# A nanobody against a cold shock domain-containing protein

## The starting design

The starting design was a 123-residue nanobody (VHH), modelled against a cold shock domain-containing protein from Actinomycetota, possibly one domain of a longer chain.

Target: MITAPSKQRRGSVRSFNDASGLGVLESGDDTWPFHCTAIADGSRAIAVQSVVDFVLRAAHHGCWEATDIRSAG

Starting nanobody: QVQLQESGGGLVQPGGSLRLSCAASGDILYLLAMGWYRQAPGHQRELVAVKQGRDFTKYTESVKGRFTISRDNARKMVYLQMNSLKPEDTAVYYCNALAIINIGGIDYLHDYWGQGTQVTVSS

Predicted starting complex, target first:
Amino acid sequence: MITAPSKQRRGSVRSFNDASGLGVLESGDDTWPFHCTAIADGSRAIAVQSVVDFVLRAAHHGCWEATDIRSAG
Amino acid sequence: QVQLQESGGGLVQPGGSLRLSCAASGDILYLLAMGWYRQAPGHQRELVAVKQGRDFTKYTESVKGRFTISRDNARKMVYLQMNSLKPEDTAVYYCNALAIINIGGIDYLHDYWGQGTQVTVSS
Repeated sequence: MITAPSKQRRGSVRSFNDASGLGVLESGDDTWPFHCTAIADGSRAIAVQSVVDFVLRAAHHGCWEATDIRSAG
Repeated sequence: QVQLQESGGGLVQPGGSLRLSCAASGDILYLLAMGWYRQAPGHQRELVAVKQGRDFTKYTESVKGRFTISRDNARKMVYLQMNSLKPEDTAVYYCNALAIINIGGIDYLHDYWGQGTQVTVSS
């Protein structure tokens, strides 16, 4: 079943911690957490400053995270 | 360590206003979201408002139009302007933050909570 449309965004990788697999994307003045498993190509690795497209999905406590992270362009 | 410190609670008459403030401090890599929860005696803690970035602000239905959440990211502050207060708003209000910290080279994503500030709306 097709899920409801999610908030589509473009931004860049502000940080990525290899040891935890946890990173932060930046889009404008906003930042969003992501886990390496959300990187769509399955690599679980991504370079800081990479430009990406991503989808925001609701997570815990009314907060949002980035998913479906793909290289832009 | 991350600490959240609330202020601004008190006793107010129905229809009155209060402004809550919360300051985050400690060794924070990213302060992703900040918000407010409340708990009345005999009830579960409930979300009041949360702000994550510019685009995502959420309020529980019972406070929409009366409460406004805002943030000062440079000062790591979150505020709750509470207008048209009702007796049903009486509760302990807790500041909440979603943040990333680094311990021993590993990043961790956790929720943090303040100690709470009492708001009492009574004649």

All structures and binding changes here came from computation, and none was measured. Residues are numbered sequentially along each chain, not by an antibody scheme.

The nanobody lay mostly against the target's strands. In CDR1, Y30 rested on target R14, S15 and V24, and L32 on target T31 and P33. CDR2 covered target W32, L56 and W64 and formed salt bridges with target R9 and D29. CDR3 reached target N17, L22, H61 and C63, while framework Y37 also met target H61.

Each candidate was made from the working design, the best so far, and compared with it.

## D to H at position 107

Binder D107, in CDR3, lay against target N17 and hydrogen-bonded to it through the backbone. Histidine here gave a predicted gain, and the candidate became the working design.

H107 kept those contacts, added a backbone hydrogen bond to target S20 and packed on target L22. A largely neutral ring probably suited that leucine better than a carboxylate did. The gain came although binder D55 lost its salt bridge with target R9.

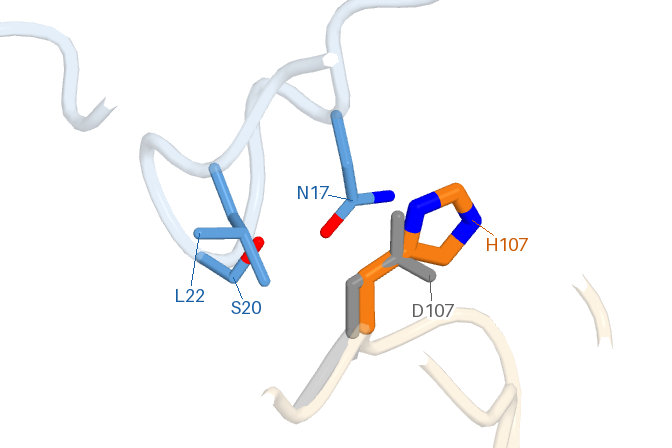
D to H at position 107 beside target N17, S20 and L22, with the old side chain gray, the new one orange and target residues blue. Throughout, dashed lines are the polar contacts of just the one model drawn; the description keeps to bonds found in a majority of the models.

## G to L at position 53

Binder G53, in CDR2, only grazed target D30 and W32. With leucine, the modelled interaction became much weaker.

The candidate could not be placed reliably on the target. Glycine needs little room and permits unusual backbone angles, and either property may have mattered.

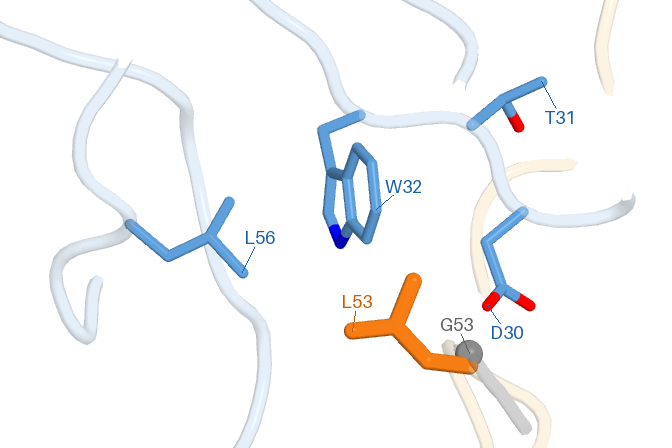
G to L at position 53, near target D30, T31, W32 and L56.

## L to P at position 98

Binder L98, in CDR3, packed against target C63. Proline left predicted binding about the same and was not kept.

P98 still met C63, as did binder L32 and A33 now. A compact nonpolar ring apparently served as well as leucine.

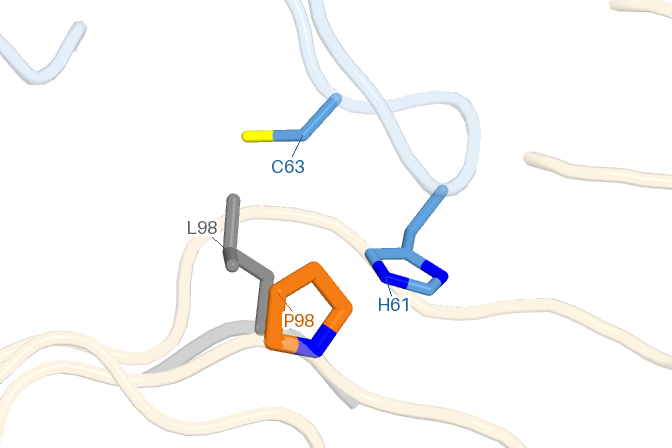
L to P at position 98, with target H61 and C63.

## Q to T at position 52 and L to N at position 109

Binder Q52 lay against target W32, C63 and W64 and hydrogen-bonded to the W64 backbone, while binder L109 rested on target L22. Together the edits brought a large predicted loss.

No dependable pose emerged. Threonine may have been too short to reach the backbone, or asparagine too polar for the leucine, but neither was tested alone.

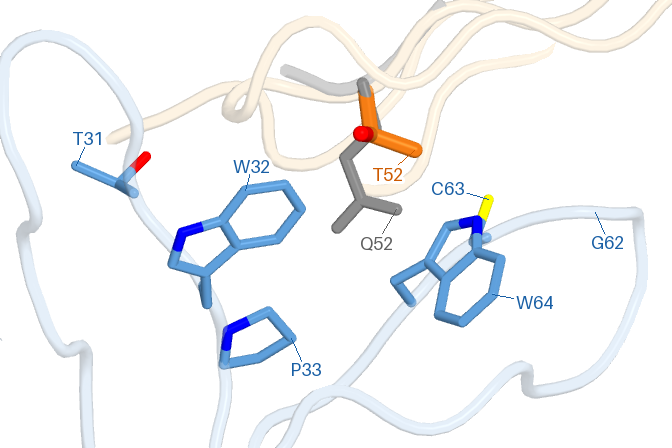
Q to T at position 52, laid onto the earlier design's pose, near target W32, C63 and W64.

## Y to L at position 30

Binder Y30 covered target R14, S15 and V24 and hydrogen-bonded to S15. Leucine made the modelled interaction far weaker.

L30 touched target V24 and T31 but no longer R14 or S15. This partly polar patch probably favored tyrosine, whose flat ring can lie along an arginine and whose hydroxyl can bond to a serine.

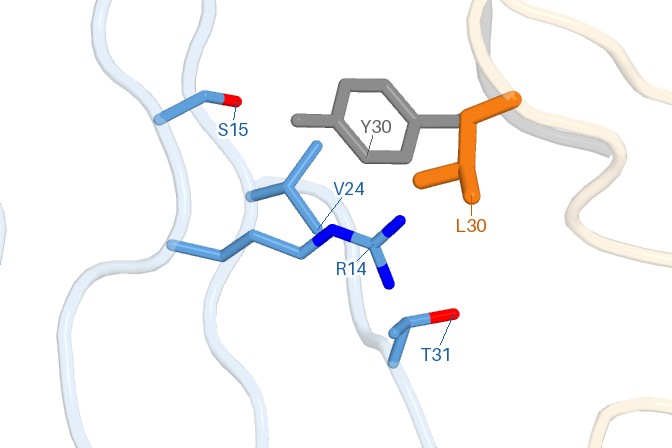
Y to L at position 30, with target R14, S15, V24 and T31.

## D to S at position 111

In the working design, binder D111 only brushed target H61. Serine made no appreciable difference to predicted binding and was set aside.

S111 was just as marginal, suggesting that little depended on this charge.

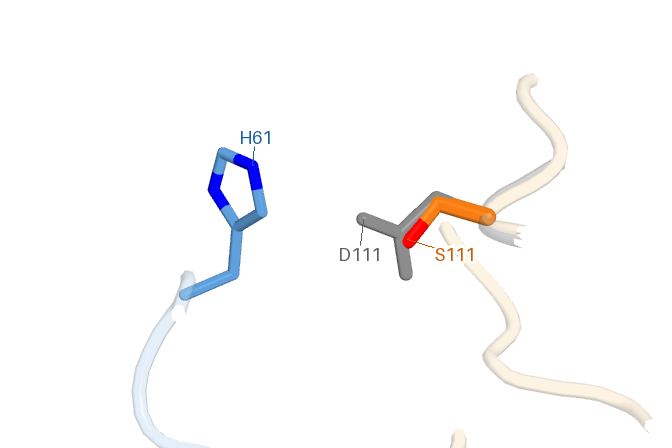
D to S at position 111, beside target H61.

## Y to Q at position 30 and L to Y at position 32

These edits replaced binder Y30, on target R14, S15 and V24, and binder L32, on target T31 and P33. The predicted loss was large.

The model found no trustworthy placement. Removing the ring at 30 could have been enough, given the leucine result, so the effect of tyrosine at 32 remained unknown.

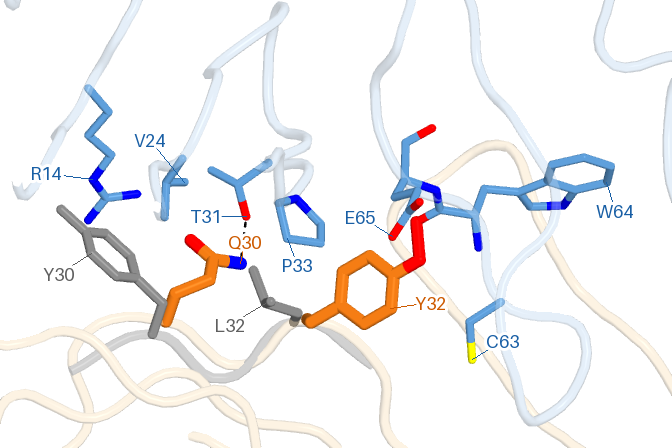
Y to Q at position 30 and L to Y at position 32, near target R14, V24, T31 and P33.

## G to K at position 53

Binder G53 made only glancing contact with target D30 and W32. Lysine weakened the modelled interaction sharply.

K53 pressed on target D30 and T31 without forming a salt bridge, and binder F56 lost a contact with target R9. Since a nonpolar and a charged replacement both fared badly, the cause was probably bulk or backbone shape.

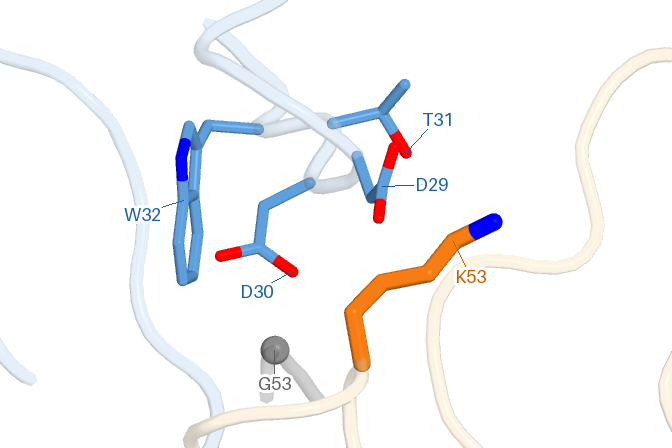
G to K at position 53, with target D29, D30, T31 and W32.

## Y to F at position 108

Binder Y108 scarcely reached target L22. Predicted binding held level with phenylalanine, and the working design stayed as it was.

F108 remained at the fringe, where the missing hydroxyl seemingly had no role.

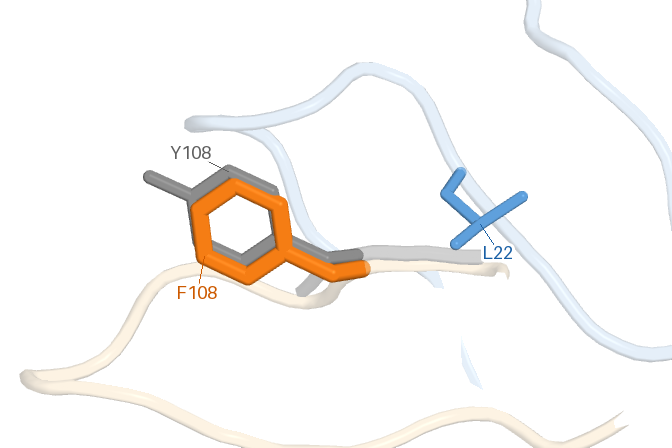
Y to F at position 108, beside target L22.

## Y to R at position 30 and V to I at position 50

Binder Y30 sat on target R14, S15 and V24, and binder V50 on target G62. A large predicted loss followed this pair.

R30 gave up the tyrosine's contacts and put a positive charge near target R14, while I50 only skimmed target H61, G62 and C63. Lost packing and repulsion at 30 were plausible causes, though isoleucine may have contributed.

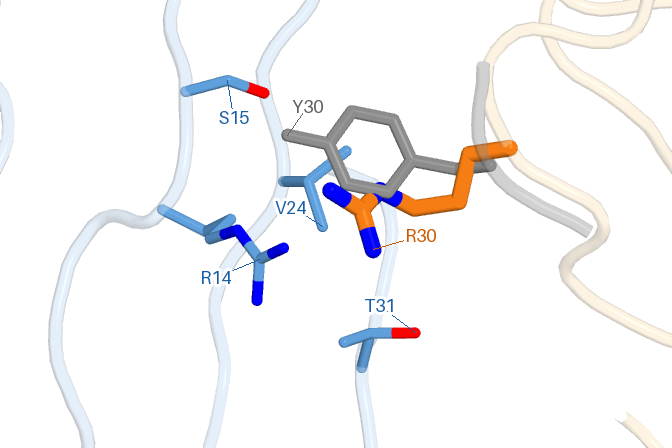
Y to R at position 30, with target R14, S15, V24 and T31.

## L to W at position 98

Binder L98 had target C63 as its only packing partner. With tryptophan the modelled interaction grew stronger, and this edit was carried forward.

W98 spread across target P33, A59, H60 and C63, and binder L109 also reached P33. The broad ring probably covered a largely nonpolar surface that leucine and proline had left open, outweighing the lost hydrogen bond from binder Y37 to the target H61 backbone.

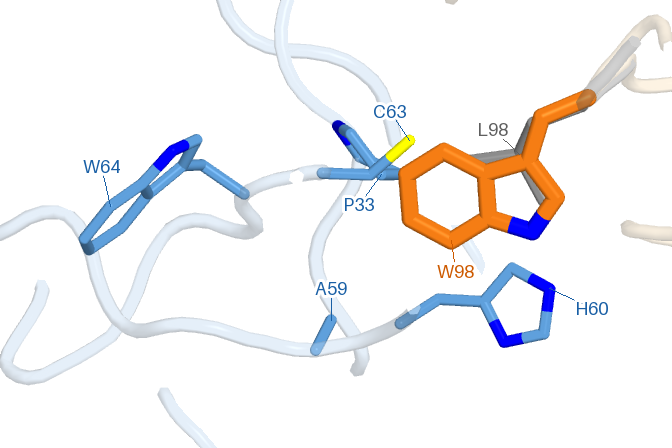
L to W at position 98, among target P33, A59, H60, C63 and W64.

## R to S at position 54

Binder R54 formed a salt bridge with target D29 and a backbone hydrogen bond to target D30. Serine produced neither a predicted gain nor a loss, and arginine stayed.

S54 kept the backbone bond and added another hydrogen bond to D30. That may have compensated, or the salt bridge may have been worth little, as is common near solvent.

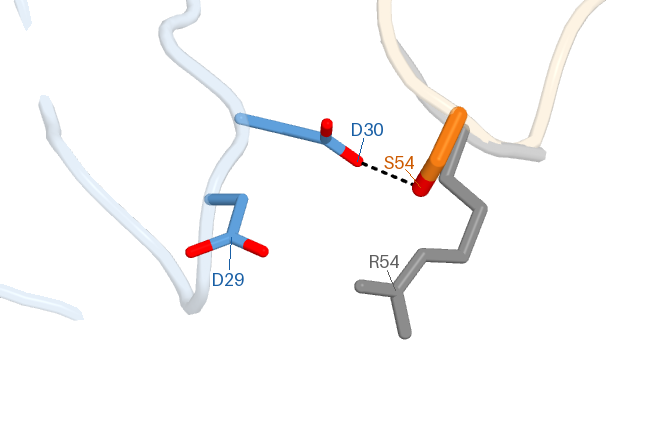
R to S at position 54, with target D29 and D30.

## F to D at position 56

Binder F56 lay against target R9, W32, L56 and W64. Aspartate left the modelled interaction essentially unchanged and was not adopted.

D56 touched only W64. Binder Q52 gained a hydrogen bond to the target T31 backbone, while binder L32 lost contact with T31. The contacts did not explain why so much packing could be spared.

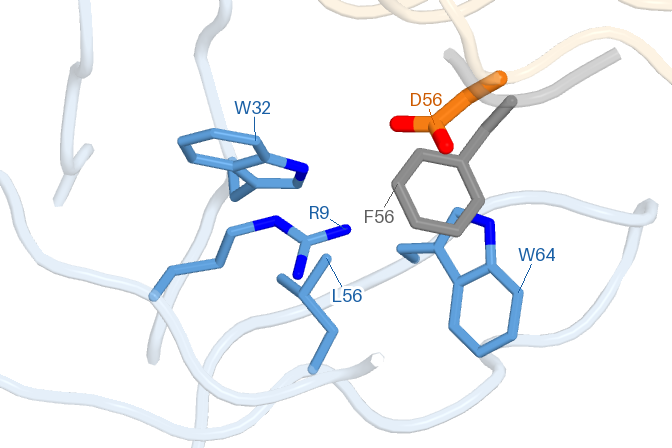
F to D at position 56, with target R9, W32, L56 and W64.

## I to A at position 100

Binder I100, in CDR3, packed on target L22. Shortening it to alanine caused a large predicted loss.

A100 had no consistent contact with the target. Isoleucine probably shielded L22 from water and may also have braced CDR3, so even a residue with one partner could matter greatly.

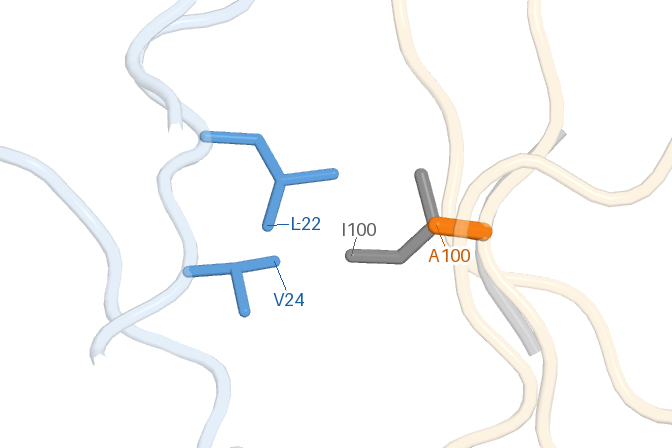
I to A at position 100, near target L22 and V24.

## L to F at position 32 and Q to H at position 52

Binder L32 touched target T31 and P33. Binder Q52 packed on target W32, C63 and W64 and bonded to the W64 backbone. The pair yielded a predicted gain and entered the working design.

F32 extended its packing to target V24 and W32. H52 left C63 but stayed against both tryptophans and hydrogen-bonded to the backbones of target T31 and W64, while binder H107 lost its bond to target S20. Wider nonpolar coverage and a second backbone anchor could each have helped, and neither edit could be credited alone.

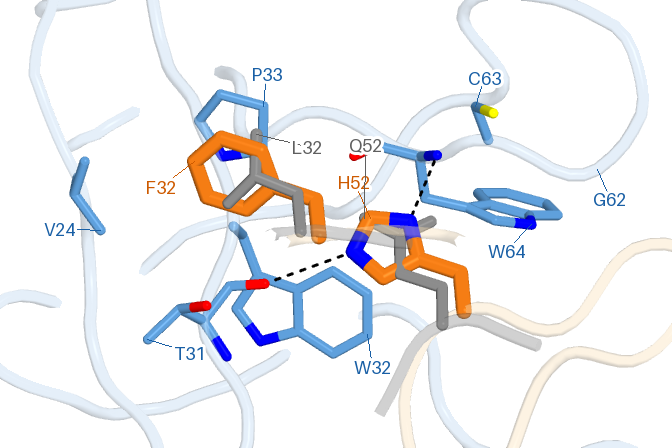
L to F at position 32 and Q to H at position 52, near target V24, T31, W32, P33 and W64.

## H to Q at position 52 and W to K at position 98

Binder H52 bridged the target T31 and W64 backbones, and binder W98 now covered target P33, A59, H60, C63 and W64. The modelled interaction weakened with these edits, and both were dropped.

Q52 resumed its earlier contacts, without the T31 bond, and K98 reached only C63. Binder L47, K58 and D111 lost contacts with the target's H60 to G62 stretch, although binder A33, Y37 and H107 gained some. Losing the tryptophan's coverage was a likely cause, but the edits were not separated.

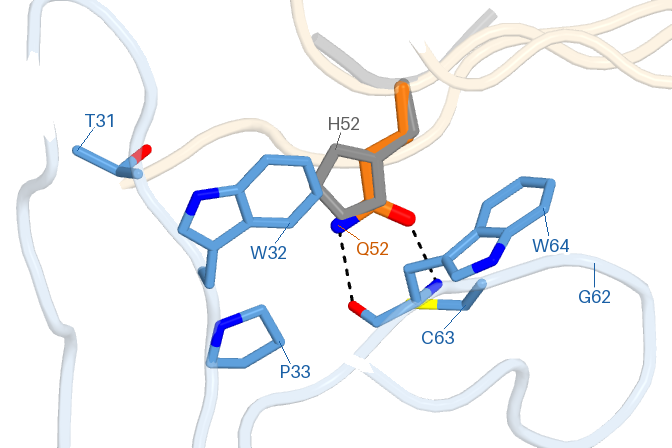
H to Q at position 52, near target T31, W32, C63 and W64.

## The final design

The best design carried L to F at position 32, Q to H at position 52, L to W at position 98 and D to H at position 107. It showed a large predicted gain over the start, with a confidently modelled interface.

Final nanobody: QVQLQESGGGLVQPGGSLRLSCAASGDILYLFAMGWYRQAPGHQRELVAVKHGRDFTKYTESVKGRFTISRDNARKMVYLQMNSLKPEDTAVYYCNAWAIINIGGIHYLHDYWGQGTQVTVSS

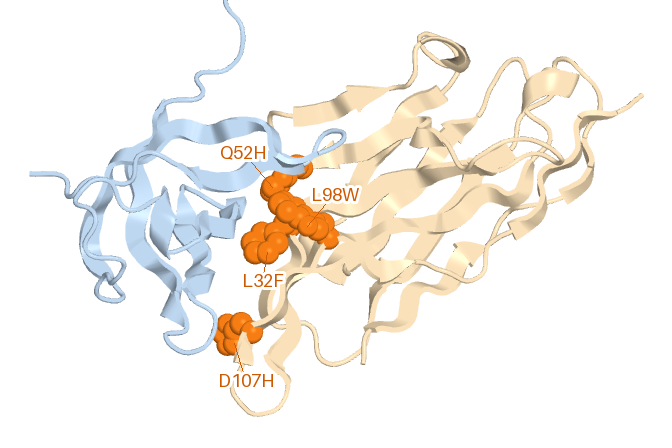
The whole final complex, with the target pale blue, the binder pale orange and side chains that differ from the start as orange spheres.

## What this target wants from a binder

The predictions favored rings and nonpolar side chains on the target's strands: tyrosine at binder position 30 over target R14, S15 and V24, tryptophan at 98 over target P33, A59, H60, C63 and W64, and isoleucine at 100 near target L22. They also favored histidine at 107 beside target N17 and, as a pair, phenylalanine at 32 with histidine at 52 around target T31 and W32.

Binder positions 54, 56, 108 and 111 tolerated the one replacement tried at each. The predictions argued against removing the ring at 30, shortening 100 to alanine, putting lysine at 98 together with glutamine at 52, or placing a bulky side chain at 53, where glycine was preferred.